# Mutating a helical minibinder against a NusG-like protein

The starting design is an 82-residue helical minibinder that rests its third and fourth helices against the target, a NusG-like N-terminal domain-containing protein. Every structure and change in binding here is computed, not measured.

Target: MEWFAVYTRPRQERVAREHLQRQGFDCFLPLAENPYQKLRRQKLRAEPLFPRYLFLQAEPGRQNLAVVRSTRGAVDLVRTGCSLLQVDAGVIQALRSRQDDATGLIRLAPDPVRVGDRVQVFTGPLAGLEGVLAERCGETRAMLMLGLLGRSTLVEVDALALKRAV

Starting design: MSDEKLEKLFEKFEKAKTIEEAIEISKEIVKELKEKDKKGFYNFLLDAGFSRLLLYFKEEGLSLEEFKDIFKYMIYFIKNLQ

This is the structural model for those sequences.
């Protein structure tokens, strides 16, 4: 079983998912609220994280993937060169792990971090590093205070790589 | 290293004074990120996420600060899927 991307008609991602599921494919349509879509007095609403795309799990040797092209709402599977674009199962799992259990919506950003919070670097060369957020230096830089060997040490990290630790 | 070029582009992006300038710099950033990944699905995610942002700008009329914030979130989000 492998994951693929389906290109859909505009705003027919849910239609395509429904019809592909009726044909026996396992589908994943990641939905999110955009926190910056405070939209000139509109309510935030669930929308596709990747507009015009959804993910489809299939076994190419045993399932006829050509039916995607004739499925309502769908245009075709996404290709890279002559081959179908395969989506890493780890990416699908990462998206699912960000789903809120109550709403099913993908969280686009970690909870906001504040000076004084315990934080973890979750990506980049300093991934796994934990400490206390001492200072934010604009949008891209932050100072993380560590307790190494009984000493307080400040380390500059990418502010975009931080999440609140528990 | 291309990491230094990318950091310089992000600094230039943060200093952009118009949304047109920010869009052009963001295109350069996406291009640089895609050149680092020679296999396709992260390039696909970058293209899909950037297309999402440009669609929001076209439909909603994003301010310069809204565009900058959303672009940074999309880059951050995609990097965290790796």
């Amino acid at each position: 079983m492998e994951w693929f991307a389906v290109y859909t008609r505009p705003r027919q991602e849910r239609v395509a998912r429904e019809h592909l599921q009726r044909q026996g494919f396992d589908c994943f349509l990641p939905l999110a609220e955009n926190p910056y879509q405070k939209l000139r007095r509109q309510k935030l609403r669930a929308e596709p994280l990747f507009p015009r795309y959804l993910f489809l799990q299939a076994e190419p040797g045993r399932q006829n993937l050509a039916v995607v092209r004739s499925t309502r709402g769908a245009v075709d599977l996404v290709r890279t060169g002559c081959s179908l674009l395969q989506v890493d199962a780890g990416v699908i799992q990462a998206l699912r792990s960000r789903q809120d259990d109550a709403t099913g919506l993908i969280r686009l950003a970690p909870d906001p971090v504040r000076v004084g919070d315990r934080v973890q670097v979750f990506t980049g060369p300093l991934a796994g590093l934990e400490g206390v957020l001492a200072e934010r230096c604009g949008e891209t830089r932050a100072m993380l205070m560590l307790g190494l060997l009984g000493r307080s040490t400040l380390v500059e990290v990418d502010a975009l790589a931080l999440k609140r630790a528990v | 290293m291309s990491d230094e070029k990318l950091e310089k582009l992000f600094e230039k992006f943060e200093k952009a004074k118009t949304i047109e300038e920010a869009i052009e710099i963001s295109k350069e950033i996406v291009k640089e990120l895609k050149e680092k990944d020679k296999k396709g699905f992260y390039n696909f995610l970058l293209d899909a996420g950037f297309s999402r942002l440009l669609l929001y700008f076209k439909e909603e009329g994003l301010s310069l600060e809204e565009f900058k914030d959303i672009f940074k979130y999309m880059i951050y989000f995609i990097k965290n899927l790796q």

On binder helix 3, Phe44, Leu45 and Ala48 cover a hydrophobic patch around the target's Phe50 and Tyr53. Helix 4 sets Phe77 and Leu81 against target Leu95, while binder Arg52, Tyr56 and Glu66 add polar contacts. Each round mutates the best design so far, the incumbent.

## Round 1: arginine 52 to lysine, glutamate 60 to leucine, glutamate 66 to alanine

Binder Arg52 hydrogen-bonds to the backbone of target Leu49 and lies against Pro51. The binder's Glu66 forms a salt bridge with target Arg40, which Glu60 grazes.

Against the target, this variant shows a predicted loss in affinity. No reliable pose emerges. Possibly the shorter lysine cannot replace arginine's hydrogen bonding, though alanine also forfeits the salt bridge.

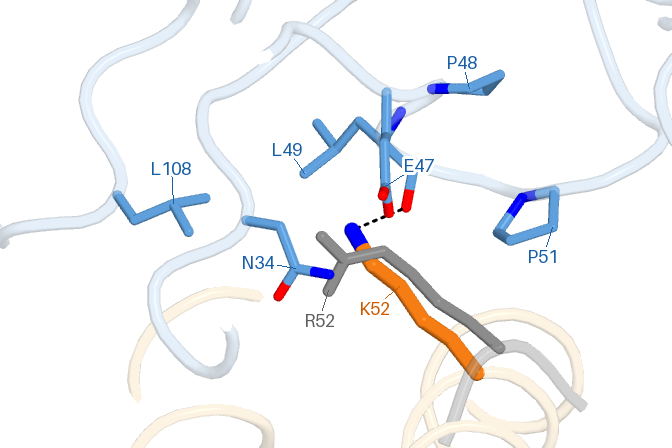
Arginine 52 to lysine near target Leu49 and Pro51, with the old side chain gray, the new one orange and target residues blue. Each close-up shows one of several predicted models, with close polar atoms joined by dashes; the discussion ignores those that don't recur across predictions.

## Round 2: leucine 45 to tyrosine, leucine 81 to tryptophan

Binder Leu45 touches target Phe50, and binder Leu81 touches target Leu95.

With both mutations present, the binder's hold is expected to loosen. Its placement is uncertain, but either aromatic may be too bulky for a space that fits leucine.

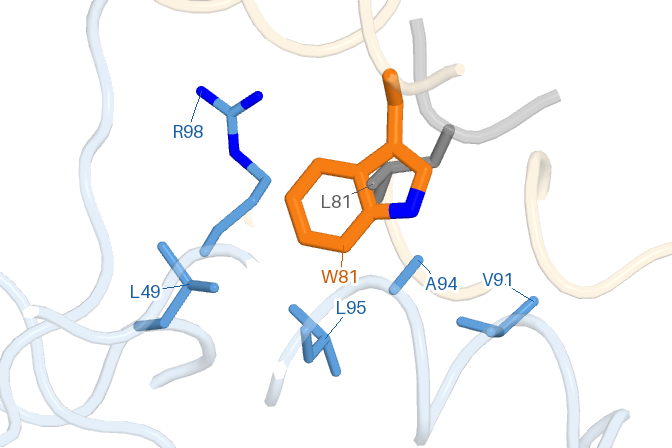
Leucine 81 to tryptophan, with target Val91, Ala94 and Leu95.

## Round 3: tyrosine 73 to tryptophan, phenylalanine 77 to lysine

Binder Tyr73 rests on target Ala109, while Phe77 nestles among the target's Leu49, Leu95, Arg98, Ile106 and Leu108.

With these in place, modelled engagement is worse than the incumbent's, and the complex cannot be placed confidently. A charge in that largely nonpolar pocket is the likely problem, although tryptophan may contribute.

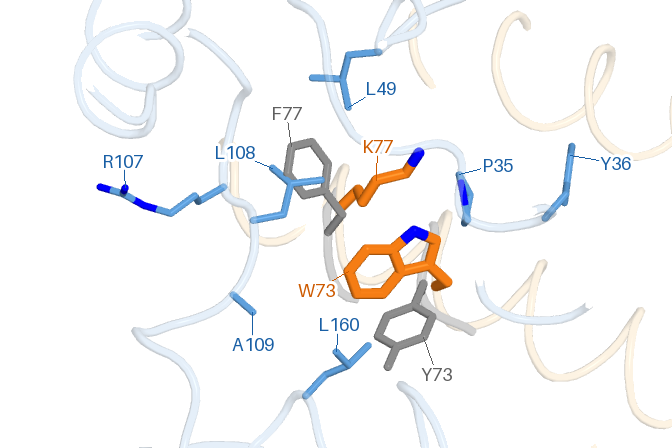
Phenylalanine 77 to lysine and tyrosine 73 to tryptophan, with target Leu49, Leu108 and Ala109.

## Round 4: tyrosine 76 to phenylalanine, phenylalanine 77 to lysine, leucine 81 to arginine

Binder Tyr76 contacts the target's Pro110 and Phe122, and binder Phe77 and Leu81 share target Leu95.

This variant is predicted to rank below the incumbent. There is no dependable structure, but two new positive charges would plausibly suit this greasy surface poorly, especially near target Arg98.

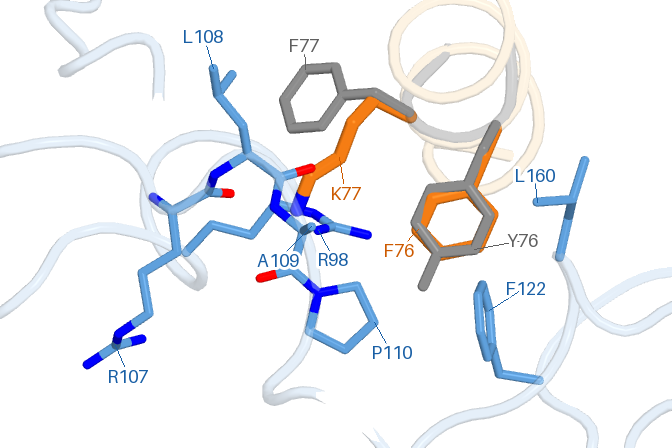
Phenylalanine 77 to lysine and tyrosine 76 to phenylalanine, laid onto the earlier pose, with target Arg98, Pro110 and Phe122.

## Round 5: glutamate 66 to lysine, phenylalanine 77 to leucine, asparagine 80 to phenylalanine

On the binder, Glu66 pairs with target Arg40, Phe77 occupies its pocket, and Asn80 leans on target Phe122.

Affinity is estimated to be lower than the incumbent's, with the binding mode unresolved. Leucine may underfill the pocket, but the charge reversal or the added ring could equally be responsible.

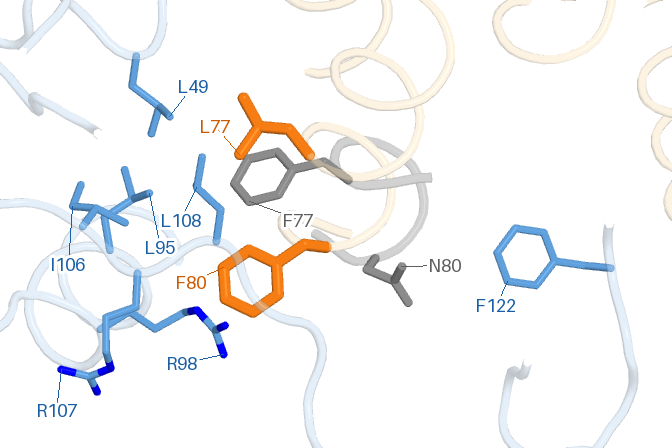
Phenylalanine 77 to leucine and asparagine 80 to phenylalanine, with target Leu95, Ile106 and Phe122.

## Round 6: phenylalanine 41 to histidine, phenylalanine 44 to lysine, asparagine 80 to glutamate

Binder Phe41 meets target Val91, and Asn80 meets target Phe122. Binder Phe44 sits among the target's Ala5, Tyr53, Val78 and Leu85.

The computed effect on binding is detrimental. No trustworthy contacts can be read, though burying lysine in place of Phe44 would probably be costly.

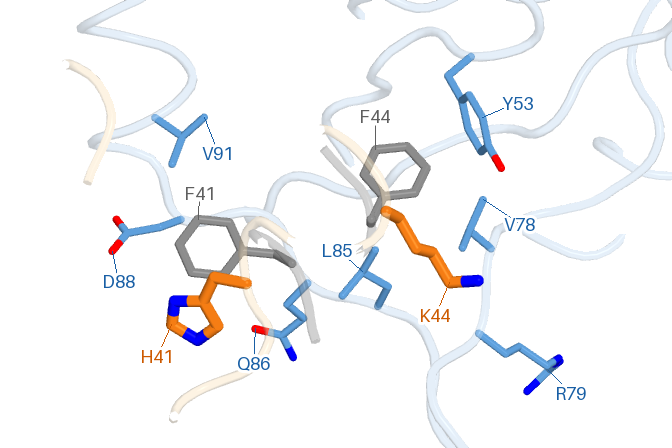
Phenylalanine 44 to lysine and phenylalanine 41 to histidine, with target Tyr53, Val78, Leu85 and Val91.

## Round 7: glutamate 14 to aspartate, tyrosine 56 to phenylalanine

Binder Glu14 has no lasting target contact. Binder Tyr56 lies against the target's Asn34 and Glu47, hydrogen-bonding to the latter.

The prediction is essentially no change in affinity, so the incumbent stays. Asp14 brushes target Glu139, and Phe56 contacts the target's Asn34 and Tyr36. The new ring contact may offset the lost hydrogen bond.

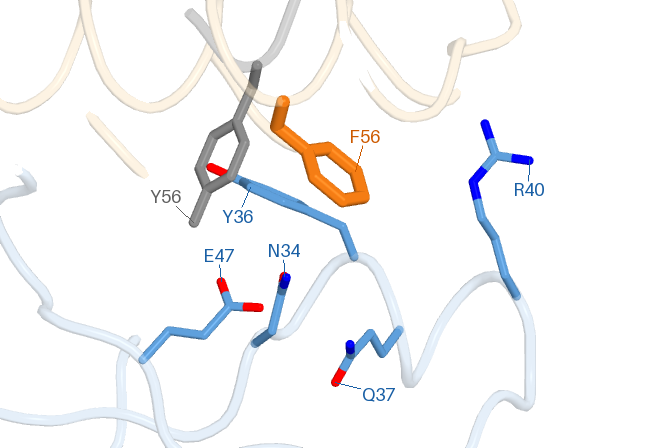
Tyrosine 56 to phenylalanine, with target Asn34, Tyr36 and Glu47.

## Round 8: arginine 52 to methionine, glutamate 66 to lysine

Binder Arg52 bonds to the backbone of target Leu49, and binder Glu66 pairs with target Arg40.

Given these mutations, the hold is predicted to loosen, and no convincing pose remains. Methionine cannot donate that hydrogen bond and lysine may repel target Arg40, so either could explain it.

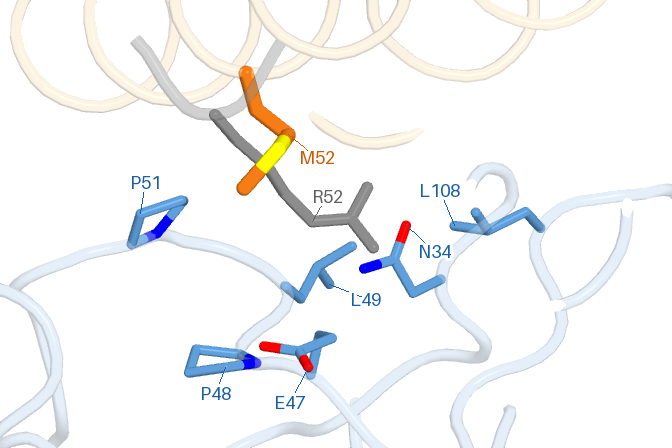
Arginine 52 to methionine, with target Glu47, Leu49 and Pro51.

## Round 9: glycine 40 to aspartate, phenylalanine 41 to histidine

Binder Gly40 just reaches target Leu85, and binder Phe41 rests on target Val91.

With this pair in place, modelled engagement is far better than the incumbent's, and both mutations carry forward. Asp40 hydrogen-bonds to target Thr80, while His41 skims the target's Leu85 through Asp88, plus Val91. Binder Arg52 gains a bond to the backbone of target Pro48, and binder Ile78 meets target Phe50.

Polar side chains seem to suit this rim. His41 also appears in round 6, suggesting that the loss there comes from its companions.

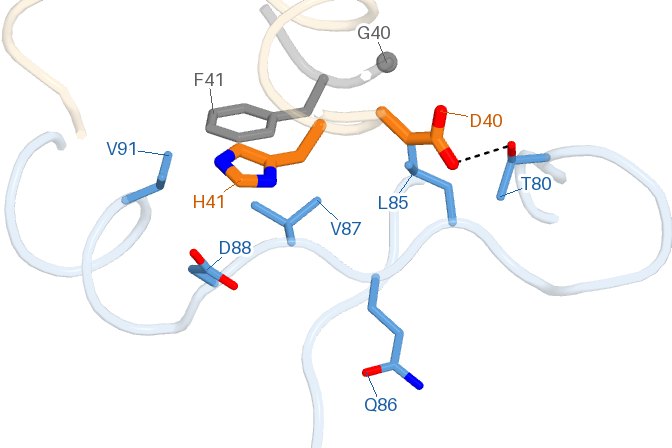
Phenylalanine 41 to histidine and glycine 40 to aspartate, with target Thr80, Asp88 and Val91.

## Round 10: tyrosine 56 to histidine, isoleucine 70 to alanine, asparagine 80 to glycine

In the incumbent, Tyr56 touches target Asn34, Ile70 touches target Tyr36, and Asn80 grazes target Arg98.

This variant is predicted to rank far above the incumbent and replaces it. His56 keeps target Asn34 and hydrogen-bonds to target Glu47, Ala70 keeps target Tyr36, and Gly80 makes no consistent contact.

The pose shifts. Binder Arg52 trades the backbone of target Pro48 for that of Glu33. The binder's Leu45 and Glu60 gain target Val91 and Tyr36 respectively, and its Tyr76 leaves target Pro110. Smaller side chains may let the helices settle differently, but no single mutation can be credited.

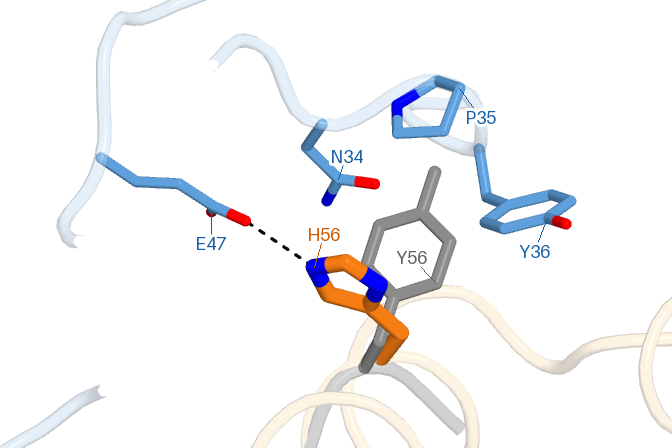
Tyrosine 56 to histidine, with the old binder laid onto the new pose beside target Asn34, Tyr36 and Glu47.

## Round 11: tyrosine 42 to methionine, tyrosine 73 to glutamine

Binder Tyr42 now lacks a stable target contact, and binder Tyr73 lies on target Pro110.

Affinity is estimated to be higher, making this the incumbent. Met42 only brushes target Val91, and Gln73 the target's Leu108, Ala109 and Leu160, which explains little. The benefit may be indirect: binder His41 settles against target Val87 and Asp88 and hydrogen-bonds to the latter, although binder Leu45 loses target Val91.

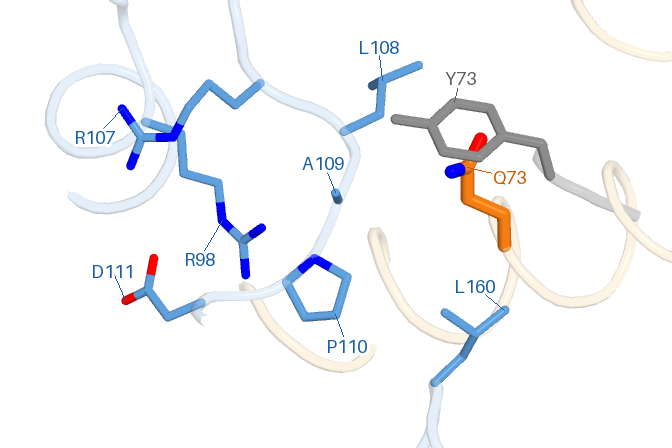
Tyrosine 73 to glutamine, with target Leu108, Ala109, Pro110 and Leu160.

## Round 12: alanine 70 to glutamate, leucine 81 to phenylalanine

Binder Ala70 touches target Tyr36, and Leu81 covers the target's Val91, Ala94 and Leu95.

The computed effect is about neutral, so neither is kept. Glu70 adds a hydrogen bond to target Tyr36, and Phe81 keeps leucine's partners. Changes nearby may cancel, as binder Glu66 gains a salt bridge to target Arg40 while binder Glu60 loses the target's Gln37 and Lys38.

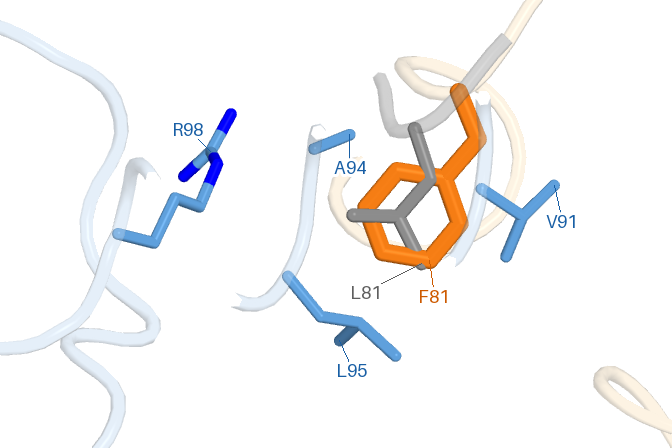
Leucine 81 to phenylalanine, with target Val91, Ala94 and Leu95.

## Round 13: leucine 45 to isoleucine, alanine 70 to leucine, phenylalanine 77 to methionine

On the binder, Leu45 contacts target Phe50 and Phe55, Ala70 contacts target Tyr36, and Phe77 fills its original pocket.

This variant shows a large predicted loss in affinity, with no reliable pose. All three replacements are hydrophobic, so shape probably matters at one or more of these sites.

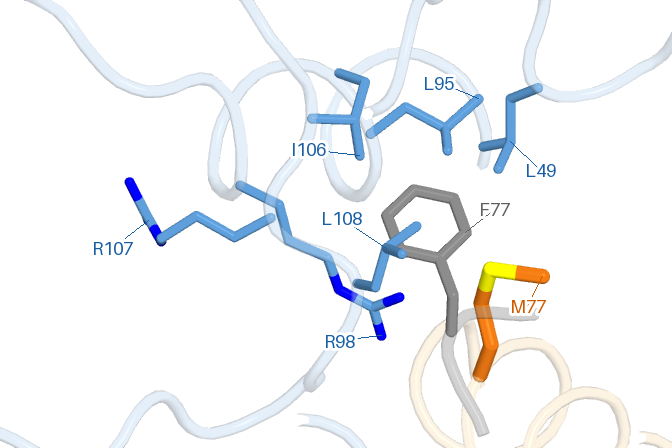
Phenylalanine 77 to methionine, with target Leu49, Leu95, Ile106 and Leu108.

## Round 14: leucine 62 to phenylalanine, leucine 81 to isoleucine

Leu62, in a binder loop, touches target Tyr36. Binder Leu81 sits on the target helix bearing Val91, Ala94 and Leu95.

With both present, the hold is expected to loosen. Each keeps its partners and Ile81 adds target Arg98, but binder Glu66 loses target Tyr36 and binder Lys79 loses target Thr123. The altered shapes may nudge helix 4.

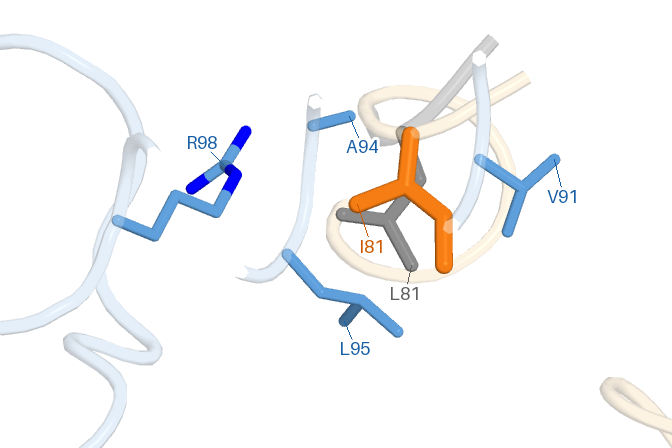
Leucine 81 to isoleucine, with target Val91, Ala94, Leu95 and Arg98.

## Round 15: tyrosine 76 to tryptophan, leucine 81 to phenylalanine

Binder Tyr76 now lies among the target's Phe122, Thr123, Asp158, Leu160 and Ala161, hydrogen-bonding to Asp158. Binder Leu81 still covers the same helix.

With these in place, modelled engagement is worse than the incumbent's. Phe81 keeps leucine's contacts, but Trp76 holds none steadily. Binder Glu7 and Lys79 lose target Pro125 and Thr123, and His41 loses its bond to target Asp88, though binder Leu45 regains target Val91 and Gln73 bonds to target Leu108's backbone. Since Phe81 appears tolerated in round 12, tryptophan is the likelier cause.

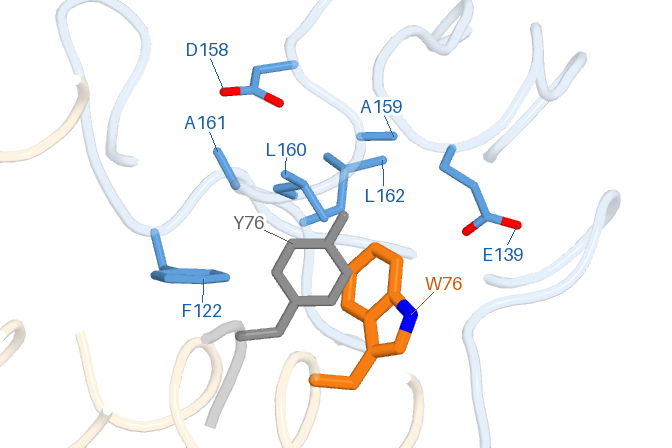
Tyrosine 76 to tryptophan, with target Phe122, Asp158 and Leu160.

## What this target wants

The best design comes from round 11, includes the mutations of rounds 9 and 10, and is predicted to bind far better than the start.

Final design: MSDEKLEKLFEKFEKAKTIEEAIEISKEIVKELKEKDKKDHMNFLLDAGFSRLLLHFKEEGLSLEEFKDAFKQMIYFIKGLQ

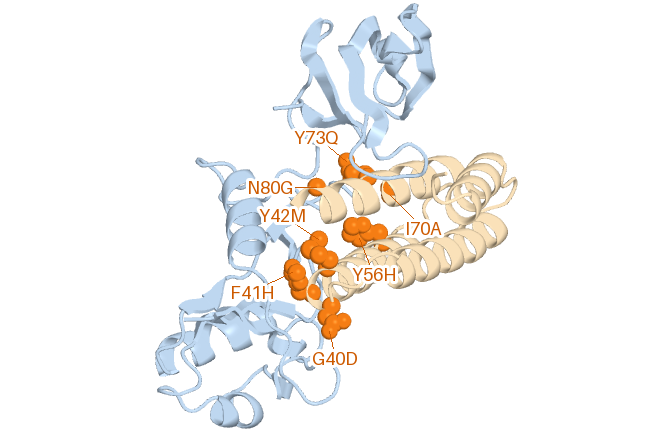
The final complex, with the target pale blue, the binder pale orange and side chains that differ from the start as orange spheres.

The predictions favor keeping the binder's hydrophobic core: Phe44, Leu45 and Ala48 around target Phe50 and Tyr53, and Phe77 and Leu81 around target Leu95. They also favor binder Arg52, which bonds to the target's backbone and Glu47, and binder Tyr76, whose hydroxyl can reach target Asp158.

At the edges, they favor hydrogen-bonding side chains, with binder Asp40, His41 and His56 facing target Thr80, Asp88 and Glu47. Acidic binder residues at 60 and 66 sit by target Lys38. Small residues at binder positions 70 and 80, and flexible Met42 and Gln73, belong to favored combinations, though none is tested alone.

The predictions disfavor combinations that put charge into the core, reshape binder Leu45 or Phe77, replace Arg52 and Glu66 together, or enlarge Tyr76.